A binder for this site on an Lrp/AsnC family transcriptional regulator from Gammaproteobacteria has to match a chemically mixed surface, where nonpolar side chains lie among polar groups and accessible backbone across a helix, strands and loops. Covering the nonpolar parts releases water, whereas covering a polar group is costly unless it finds a new partner.

Target sequence: MTSDEQPVALDRLDRRILEELQLDGRLSNQALAERVGLSPSPCLRRVRALEQANVITGYRALVDARKLGYRLMALLHISMDRHTPERFANFEAKVAALPEVQECLMTTGQEVDYQLKITVEDMDDYQRLLLEHITPIKGVSGVHSNFVLRQVFGDRGAPVSQIHRLRSSGPGRRS

Starting binder, a 63-residue minibinder with two helices: PSAVERRLDRLFKQLVETWEEIFERQGQGVDISDLEKEIDRAASLEDQIAEALVELPKERRAQ

The predicted pose of the binder on its target:
């Protein structure tokens, strides 16, 4: 594990900042500071520090794919014929190039190695993606689809409110 | 087209029909609990497609 992969020490204010920004990444620094109980200057410094530490890795708009005509979401379960670094690296590179693949997770288990989250316009597009781009990937030995009936909720970010390993507040807070 | 490719085309056609029925009825407000027959049929087709995919010619998948 590199130093960039070790947990970052956070305090209560850092946690509050992350909570607020995960709910609304477009908050002005003024509004964020008010919500977490800081003046604007220390709030901005904390946000920049979280960004520099890659705790905050970016900001992006959330887009409703159905309003763009993407009416089908599927979970695709992939089995590989061999469990070698070469097979994995090739598969992962190939699927990373497919814009319809929104997520790719390697999972534990006896018969499934990857789960892909796929968004397409319809079943014909899904069939094309599956037969022309997924099944031909070297090493793919099994492919099983589950179609999403309803997305109950989407990506809600990291469970920042559940962080229990916090450092003490900085100088001038207490003690 | 190979026999397995024709089977896949039939299975996908049936899946399209089943999925469109589910989609339409969900849009009409039908509860998922009232769509179990259609959902079970889709799940059966998903399984059959997975089985057929194992049988596809492997020339694109071999070294």
């Amino acid at each position: 594990m590199t130093s960039d992969e070790q947990p970052v020490a956070l305090d209560r204010l850092d946690r509050r900042i992350l909570e607020e920004l995960q709910l609304d990444g477009r908050l002005s620094n003024q509004a964020l500071a008010e919500r977490v109980g800081l003046s604007p200057s220390p709030c901005l410094r904390r946000v920049r520090a979280l960004e520099q530490a890659n705790v905050i890795t970016g900001y992006r708009a959330l887009v409703d794919a159905r309003k763009l005509g993407y009416r089908l979401m599927a979970l695709l379960h992939i089995s590989m014929d061999r469990h070698t670094p070469e097979r994995f690296a090739n598969f992962e590179a190939k699927v990373a190039a497919l814009p319809e693949v929104q997520e790719c997770l390697m999972t534990t288990g006896q018969e499934v190695d990857y789960q892909l989250k796929i968004t397409v316009e319809d079943m014909d597009d899904y069939q094309r993606l599956l037969l022309e781009h997924i099944t031909p990937i070297k090493g793919v030995s099994g492919v099983h689809s589950n179609f999403v009936l309803r997305q109950v909720f989407g990506d809600r970010g990291a469970p920042v409110s559940q962080i229990h390993r916090l450092r003490s507040s900085g100088p001038g807070r207490r003690s | 087209p190979s026999a397995v490719e024709r089977r896949l085309d039939r299975l996908f056609k049936q899946l399209v029909e089943t999925w469109e029925e589910i989609f339409e009825r969900q849009g009409q407000g039908v509860d998922i609990s009232d769509l179990e027959k259609e959902i079970d049929r889709a799940a059966s087709l998903e399984d059959q497609i997975a089985e057929a995919l194992v049988e596809l010619p492997k020339e694109r998948r071999a070294q």

Every structure and every binding verdict here comes from computation, not measurement. Each candidate carries one swap and is compared with the baseline, the best design so far. Swaps are always in the binder, and all residues numbered above 63 belong to the target.

The first candidate, Q63→A, alters the binder's terminal loop residue, which has no stable contact with the target. Should this swap be made, recognition is predicted to continue unaltered, and the baseline stays. Alanine finds no partner either, and binder I32 loses its contact with target L149 at no evident cost.

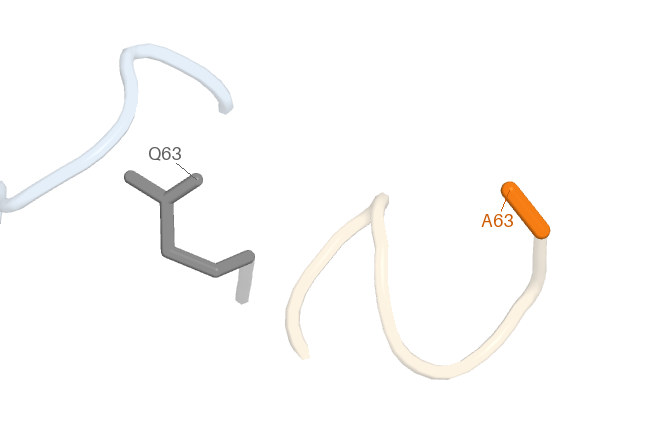
Q63→A is shown with the old side chain gray and the new one orange; target residues, blue in close-ups, are too distant to appear. These views use one predicted model apiece and draw its polar contacts as dashes; the discussion ignores those that don't recur across predictions.

R61→Y replaces a helix 2 arginine that rests against target P136. The computed change in binding is negligible, so the swap is not kept. Tyrosine only grazes target L131, which suggests that the P136 contact is dispensable.

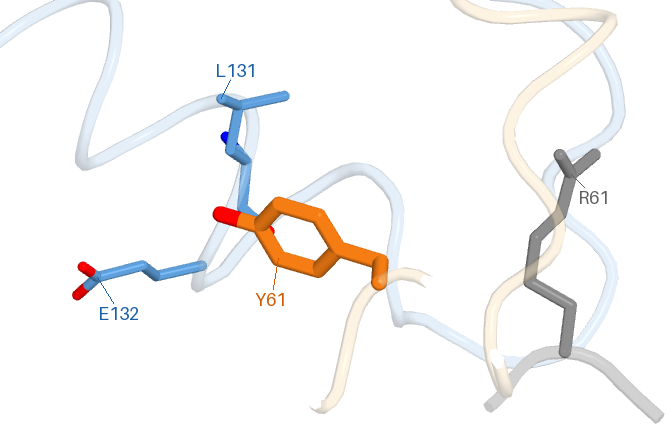
R61→Y is shown beside target L131 and E132.

F12→Q exchanges a helix 1 phenylalanine lying against target Q127 and L130. The variant is modelled as a severely compromised binder and is set aside. It has no reliable placement on the target, so its contacts cannot be read, but the aromatic ring probably supplies nonpolar packing that an amide cannot.

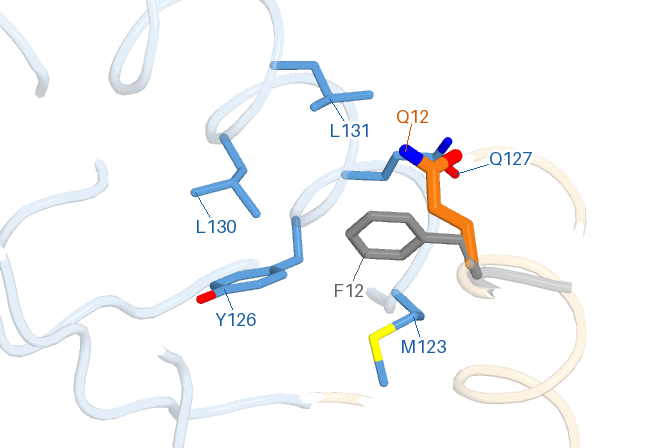
F12→Q is overlaid on the baseline pose, with target M123, Y126, Q127, L130 and L131.

P57→I changes a helix 2 proline that has no lasting contact with the target. With this swap, predicted binding goes up, and the candidate becomes the baseline. Isoleucine settles against target T135, V140 and S141, while binder W19 gains target V148. The added packing may be responsible, as may relief of the distortion that proline imposes on a helix.

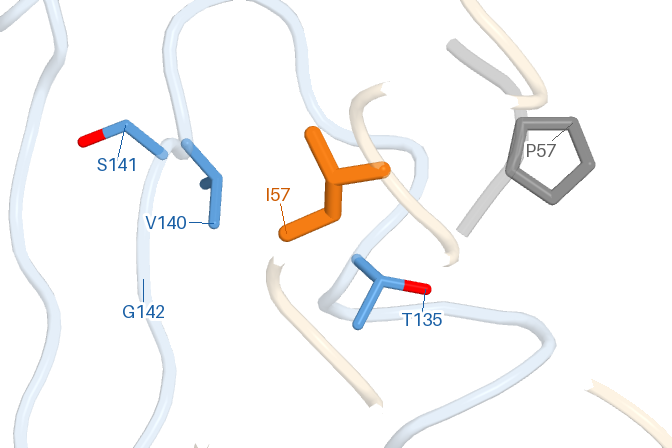
P57→I is shown with target T135, V140, S141 and G142.

F12→D puts a carboxylate in place of the ring, which in this baseline contacts target M123 and Q127. In this case modelled binding suffers, and phenylalanine stays. Aspartate retains only Q127. Binder W19 loses V148, and binder L53 shifts from V143 to L130. Both polar replacements thus point to a need for nonpolar bulk against the target helix.

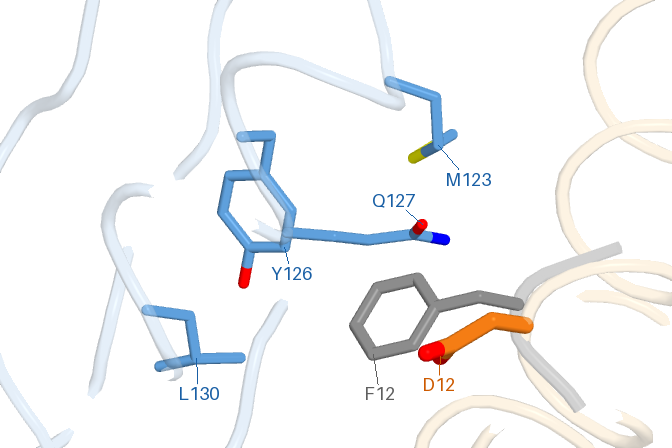
F12→D is shown with target M123, Y126, Q127 and L130.

D9→L replaces a helix 1 aspartate that only brushes target Q127 in the baseline. Should leucine take its place, recognition is expected to deteriorate, so D9 is retained. Leucine makes equally little contact with Q127, while packing elsewhere gains target Y126 and L130 and loses V143 and V148. Aspartate hydrogen-bonds to Q127 in the starting design, and losing that option is a possible cause.

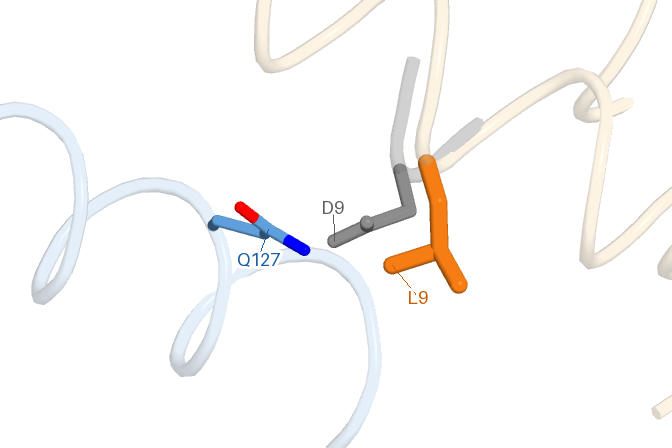
D9→L is shown next to target Q127.

I32→D concerns a helix 2 isoleucine in marginal contact with target R150. No appreciable change in binding is predicted, and the baseline stands. Yet aspartate forms a salt bridge with R150 and meets L149, binder E20 pairs with target R71, and binder F23 reaches R71 and L72, although W19 loses V148. Exposed salt bridges may do little more than repay the cost of shedding water.

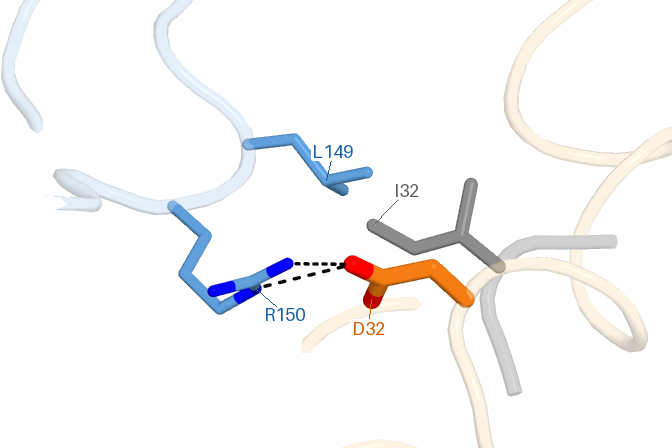
I32→D is shown with target L149 and R150.

W19→M removes a helix 1 tryptophan that spans target L72, M123, F147, V148 and L149. The variant behaves in the model as the baseline's equal and is not adopted. Methionine keeps only F147, but binder F12 gains L130 and L131 and binder F23 gains L72, while L53 loses V143. A smaller nonpolar residue apparently suffices when its neighbours take up some of the packing.

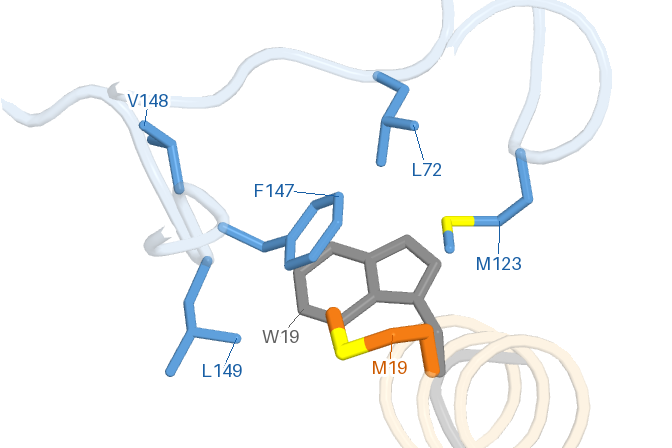
W19→M is shown with target L72, M123, F147, V148 and L149.

I57→H swaps the isoleucine seated on target T135, V140 and S141. If histidine is placed here, computed binding goes down, so I57 remains. Histidine hydrogen-bonds to the V140 backbone and touches S141 but gives up T135. Binder R60 and R61 also lose hydrogen bonds to the backbone of L131 and V140, respectively. The patch seems to prefer aliphatic packing to a polar ring.

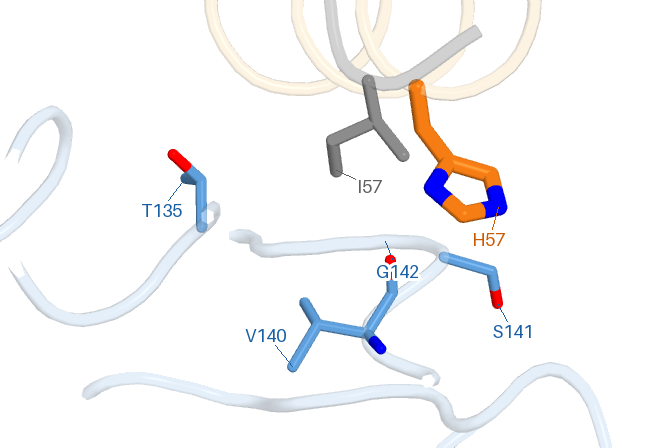
I57→H is shown with target T135, V140, S141 and G142.

A50→W enlarges a helix 2 alanine that sits against target H144. Here predicted binding suffers, and alanine is kept. Tryptophan contacts the same histidine and gains no other partner. The contacts do not explain the decline, though the indole may be too bulky so close to the target strand.

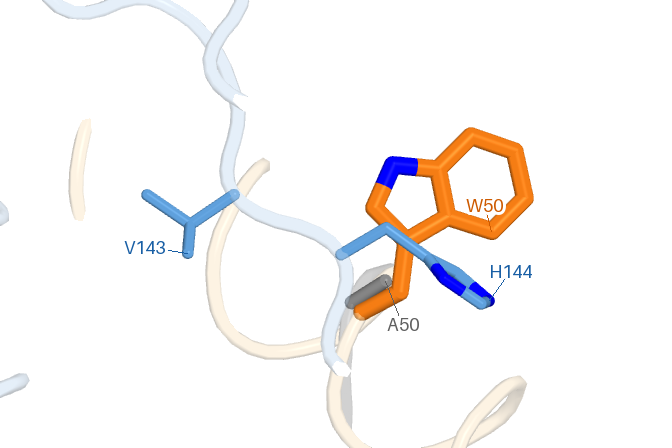
A50→W is shown beside target V143 and H144.

A50→S adds a hydroxyl to that same alanine facing target H144. Should this swap be made, recognition is predicted to stay much the same, leaving the baseline in place. Serine preserves the H144 contact and hydrogen-bonds to the V143 backbone. Small size appears to matter more here than polarity.

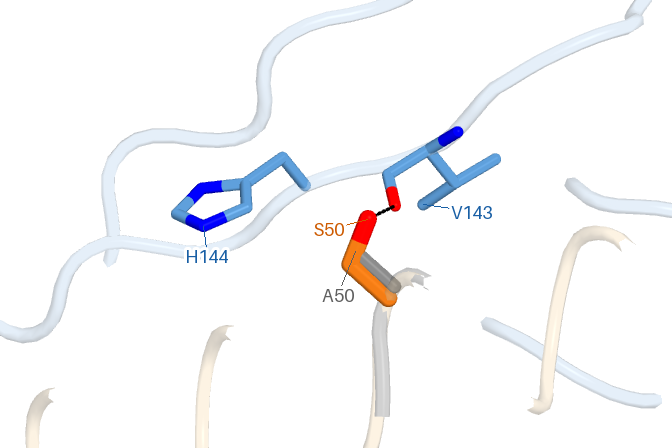
A50→S is shown beside target V143 and H144.

V54→Q replaces a helix 2 valine that skims target S141 and G142. The computed effect on binding is essentially nil, and valine stays. Glutamine only brushes S141, so the position probably lies too far toward the rim for either residue to contribute much.

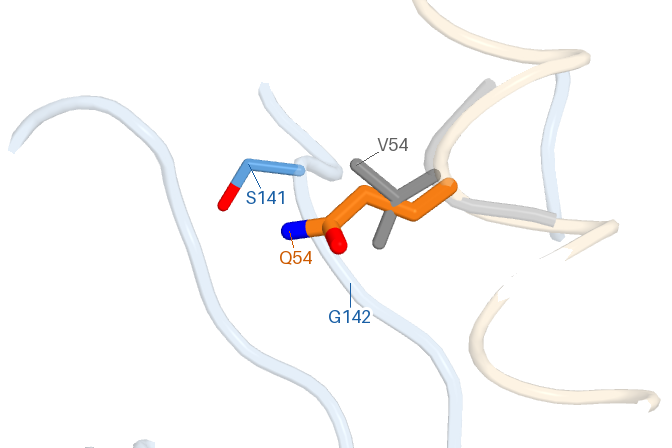
V54→Q is shown with target S141 and G142.

L15→Y changes a helix 1 leucine nestled against target M123 and F147. The variant is predicted to be a compromised binder and is dropped. Tyrosine keeps both partners, binder F12 gains Y126 and L130, and binder E46 moves its packing from F147 to S145. These contacts offer no clear cause, but a hydroxyl among nonpolar side chains could carry a desolvation penalty.

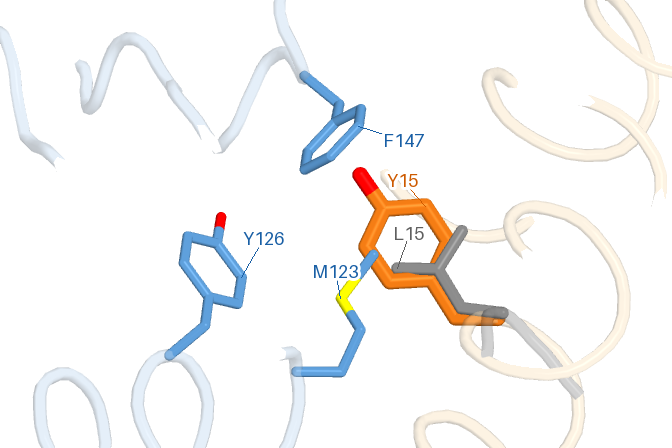
L15→Y is shown with target M123, Y126 and F147.

L56→I alters the branching of a helix 2 residue at the fringe of target L131. With this swap, modelled binding stays put, as does the baseline. Isoleucine remains just as peripheral, which probably accounts for the tolerance. New contacts of binder L8 with L131 and binder E46 with S145 bring no evident benefit.

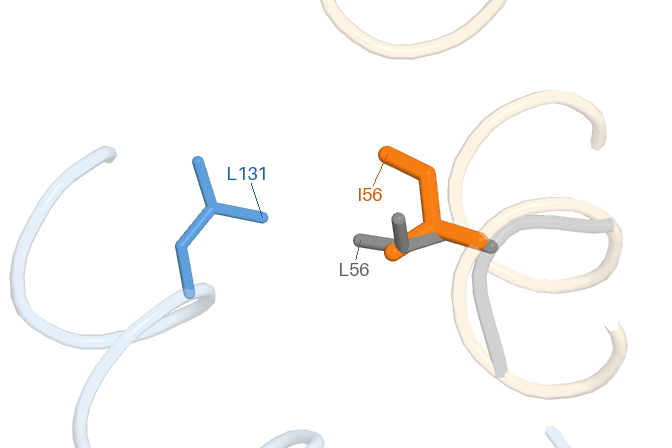
L56→I is shown near target L131.

W19→S puts a small polar residue in place of the tryptophan covering target L72, M123, F147, V148 and L149. For this swap, predicted binding suffers greatly, and the candidate is discarded. No dependable bound arrangement emerges. Since methionine is tolerated, the likely problem is the loss of nearly all nonpolar bulk at this position, more than the loss of the indole itself.

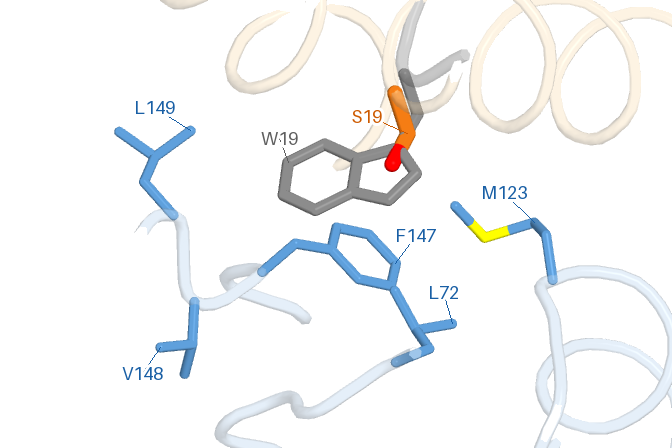
W19→S is overlaid on the baseline pose, with target L72, M123, F147, V148 and L149.

V16→G strips the side chain from a helix 1 valine that leans on target M123. Should this swap be made, recognition is predicted to improve, and G16 joins I57 in the baseline. Glycine hardly reaches M123, but binder F12 gains L130, binder E20 forms a salt bridge with R71, and binder F23 also meets R71. Glycine usually destabilizes helices, so the gain may reflect room for helix 1 to seat more favorably.

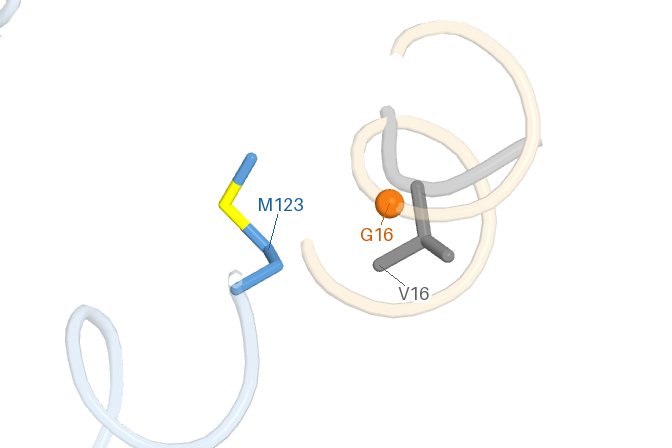
V16→G is shown next to target M123.

L15→F introduces an aromatic ring where leucine contacts target M123 and F147. The expected change in binding is negligible, and leucine remains. Phenylalanine holds both partners, while binder F12 loses M123 and binder E46 shifts from F147 to S145. This suggests that tyrosine's difficulty lies in its hydroxyl, although the two swaps are made on different baselines.

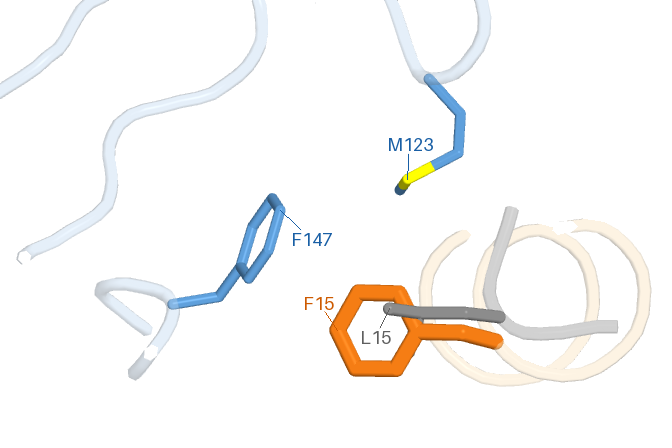
L15→F is shown with target M123 and F147.

I39→V shortens a helix 2 isoleucine that touches target L149. The variant is modelled as equivalent to the baseline and is not carried forward. Valine still reaches L149, and binder I32 now joins it there, so the missing methylene appears to be expendable.

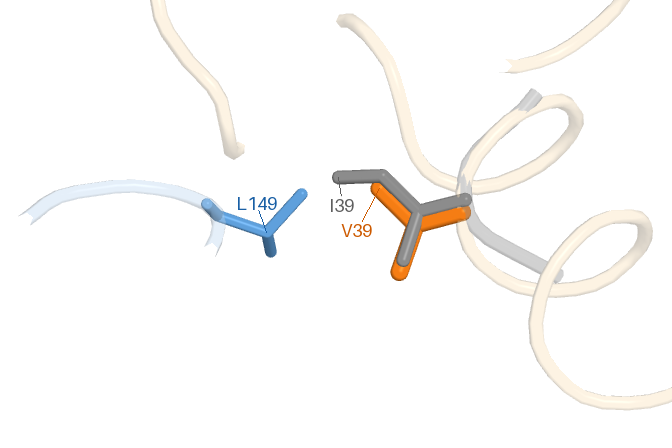
I39→V is shown beside target L149.

W19→L replaces the tryptophan, which now lies across target M123, F147, V148 and L149. If leucine is placed here, predicted binding goes up, making this candidate the baseline. Leucine contacts only F147. Binder F23 moves from R71 onto L72 and L149, binder E46 gains S145, and the salt bridge between E20 and R71 disappears. Leucine plausibly keeps the nonpolar contact that serine cannot offer while leaving space for F23. Its advantage over methionine is uncertain, because only leucine is tested alongside G16.

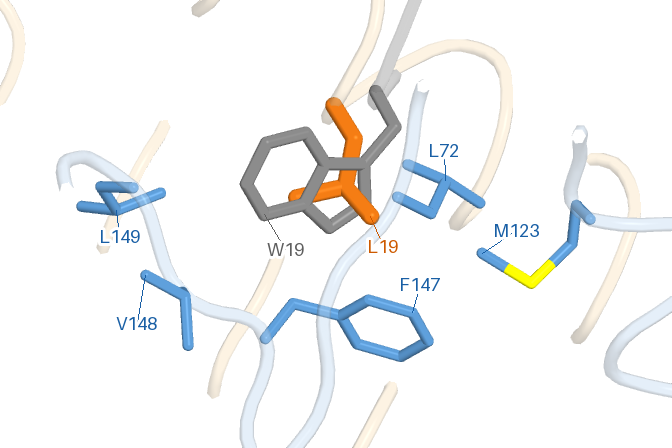
W19→L is shown with target L72, M123, F147, V148 and L149.

The best design of the series is V16→G/W19→L/P57→I, which has a confidently modelled interface and is predicted to bind far better than the start.

Final sequence: PSAVERRLDRLFKQLGETLEEIFERQGQGVDISDLEKEIDRAASLEDQIAEALVELIKERRAQ

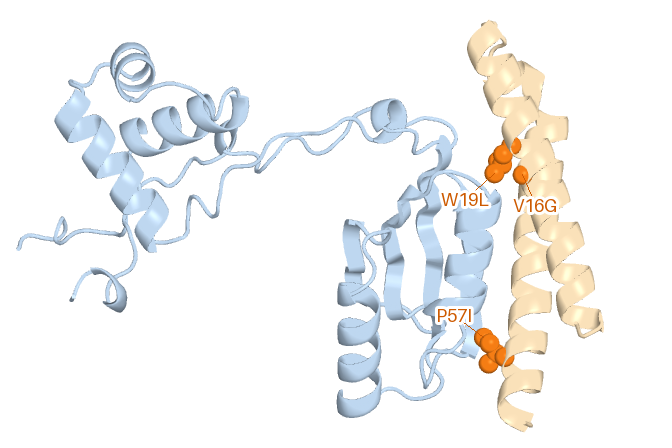
The whole final complex is shown with the target pale blue, the binder pale orange and the side chains that differ from the start as orange spheres.

For this target, the predictions favor a nonpolar helix 1 face with carefully sized side chains. Binder F12 covers target M123, Y126, Q127 and L130, and neither polar replacement is tolerated. Position 15 accepts leucine or phenylalanine against M123 and F147. Position 19 needs a hydrophobic residue on F147, with leucine preferred to tryptophan when G16 is present, and F23 then covers L72 and L149. At position 16, glycine is favored over valine.

On helix 2, the predictions favor isoleucine at 57 against target T135, V140 and S141 and a small residue at 50 facing H144, while isoleucine or valine serves at 39 beside L149. The final model also has hydrogen bonds from binder D9 to Q127, E46 to N146 and the F147 backbone, D47 to H144, and R60 to T135 and the L131 backbone, with binder L53 resting on V143. Of these residues, only D9 is tested directly.

The swaps to avoid, by the same predictions, are polar residues at 12, serine at 19, tyrosine at 15, tryptophan at 50, leucine at 9, and proline or histidine at 57. The swaps tried at peripheral positions 32, 54, 56, 61 and 63 leave computed binding about the same even where they add salt bridges, so well-fitted nonpolar packing appears to count for more than additional contacts at the rim.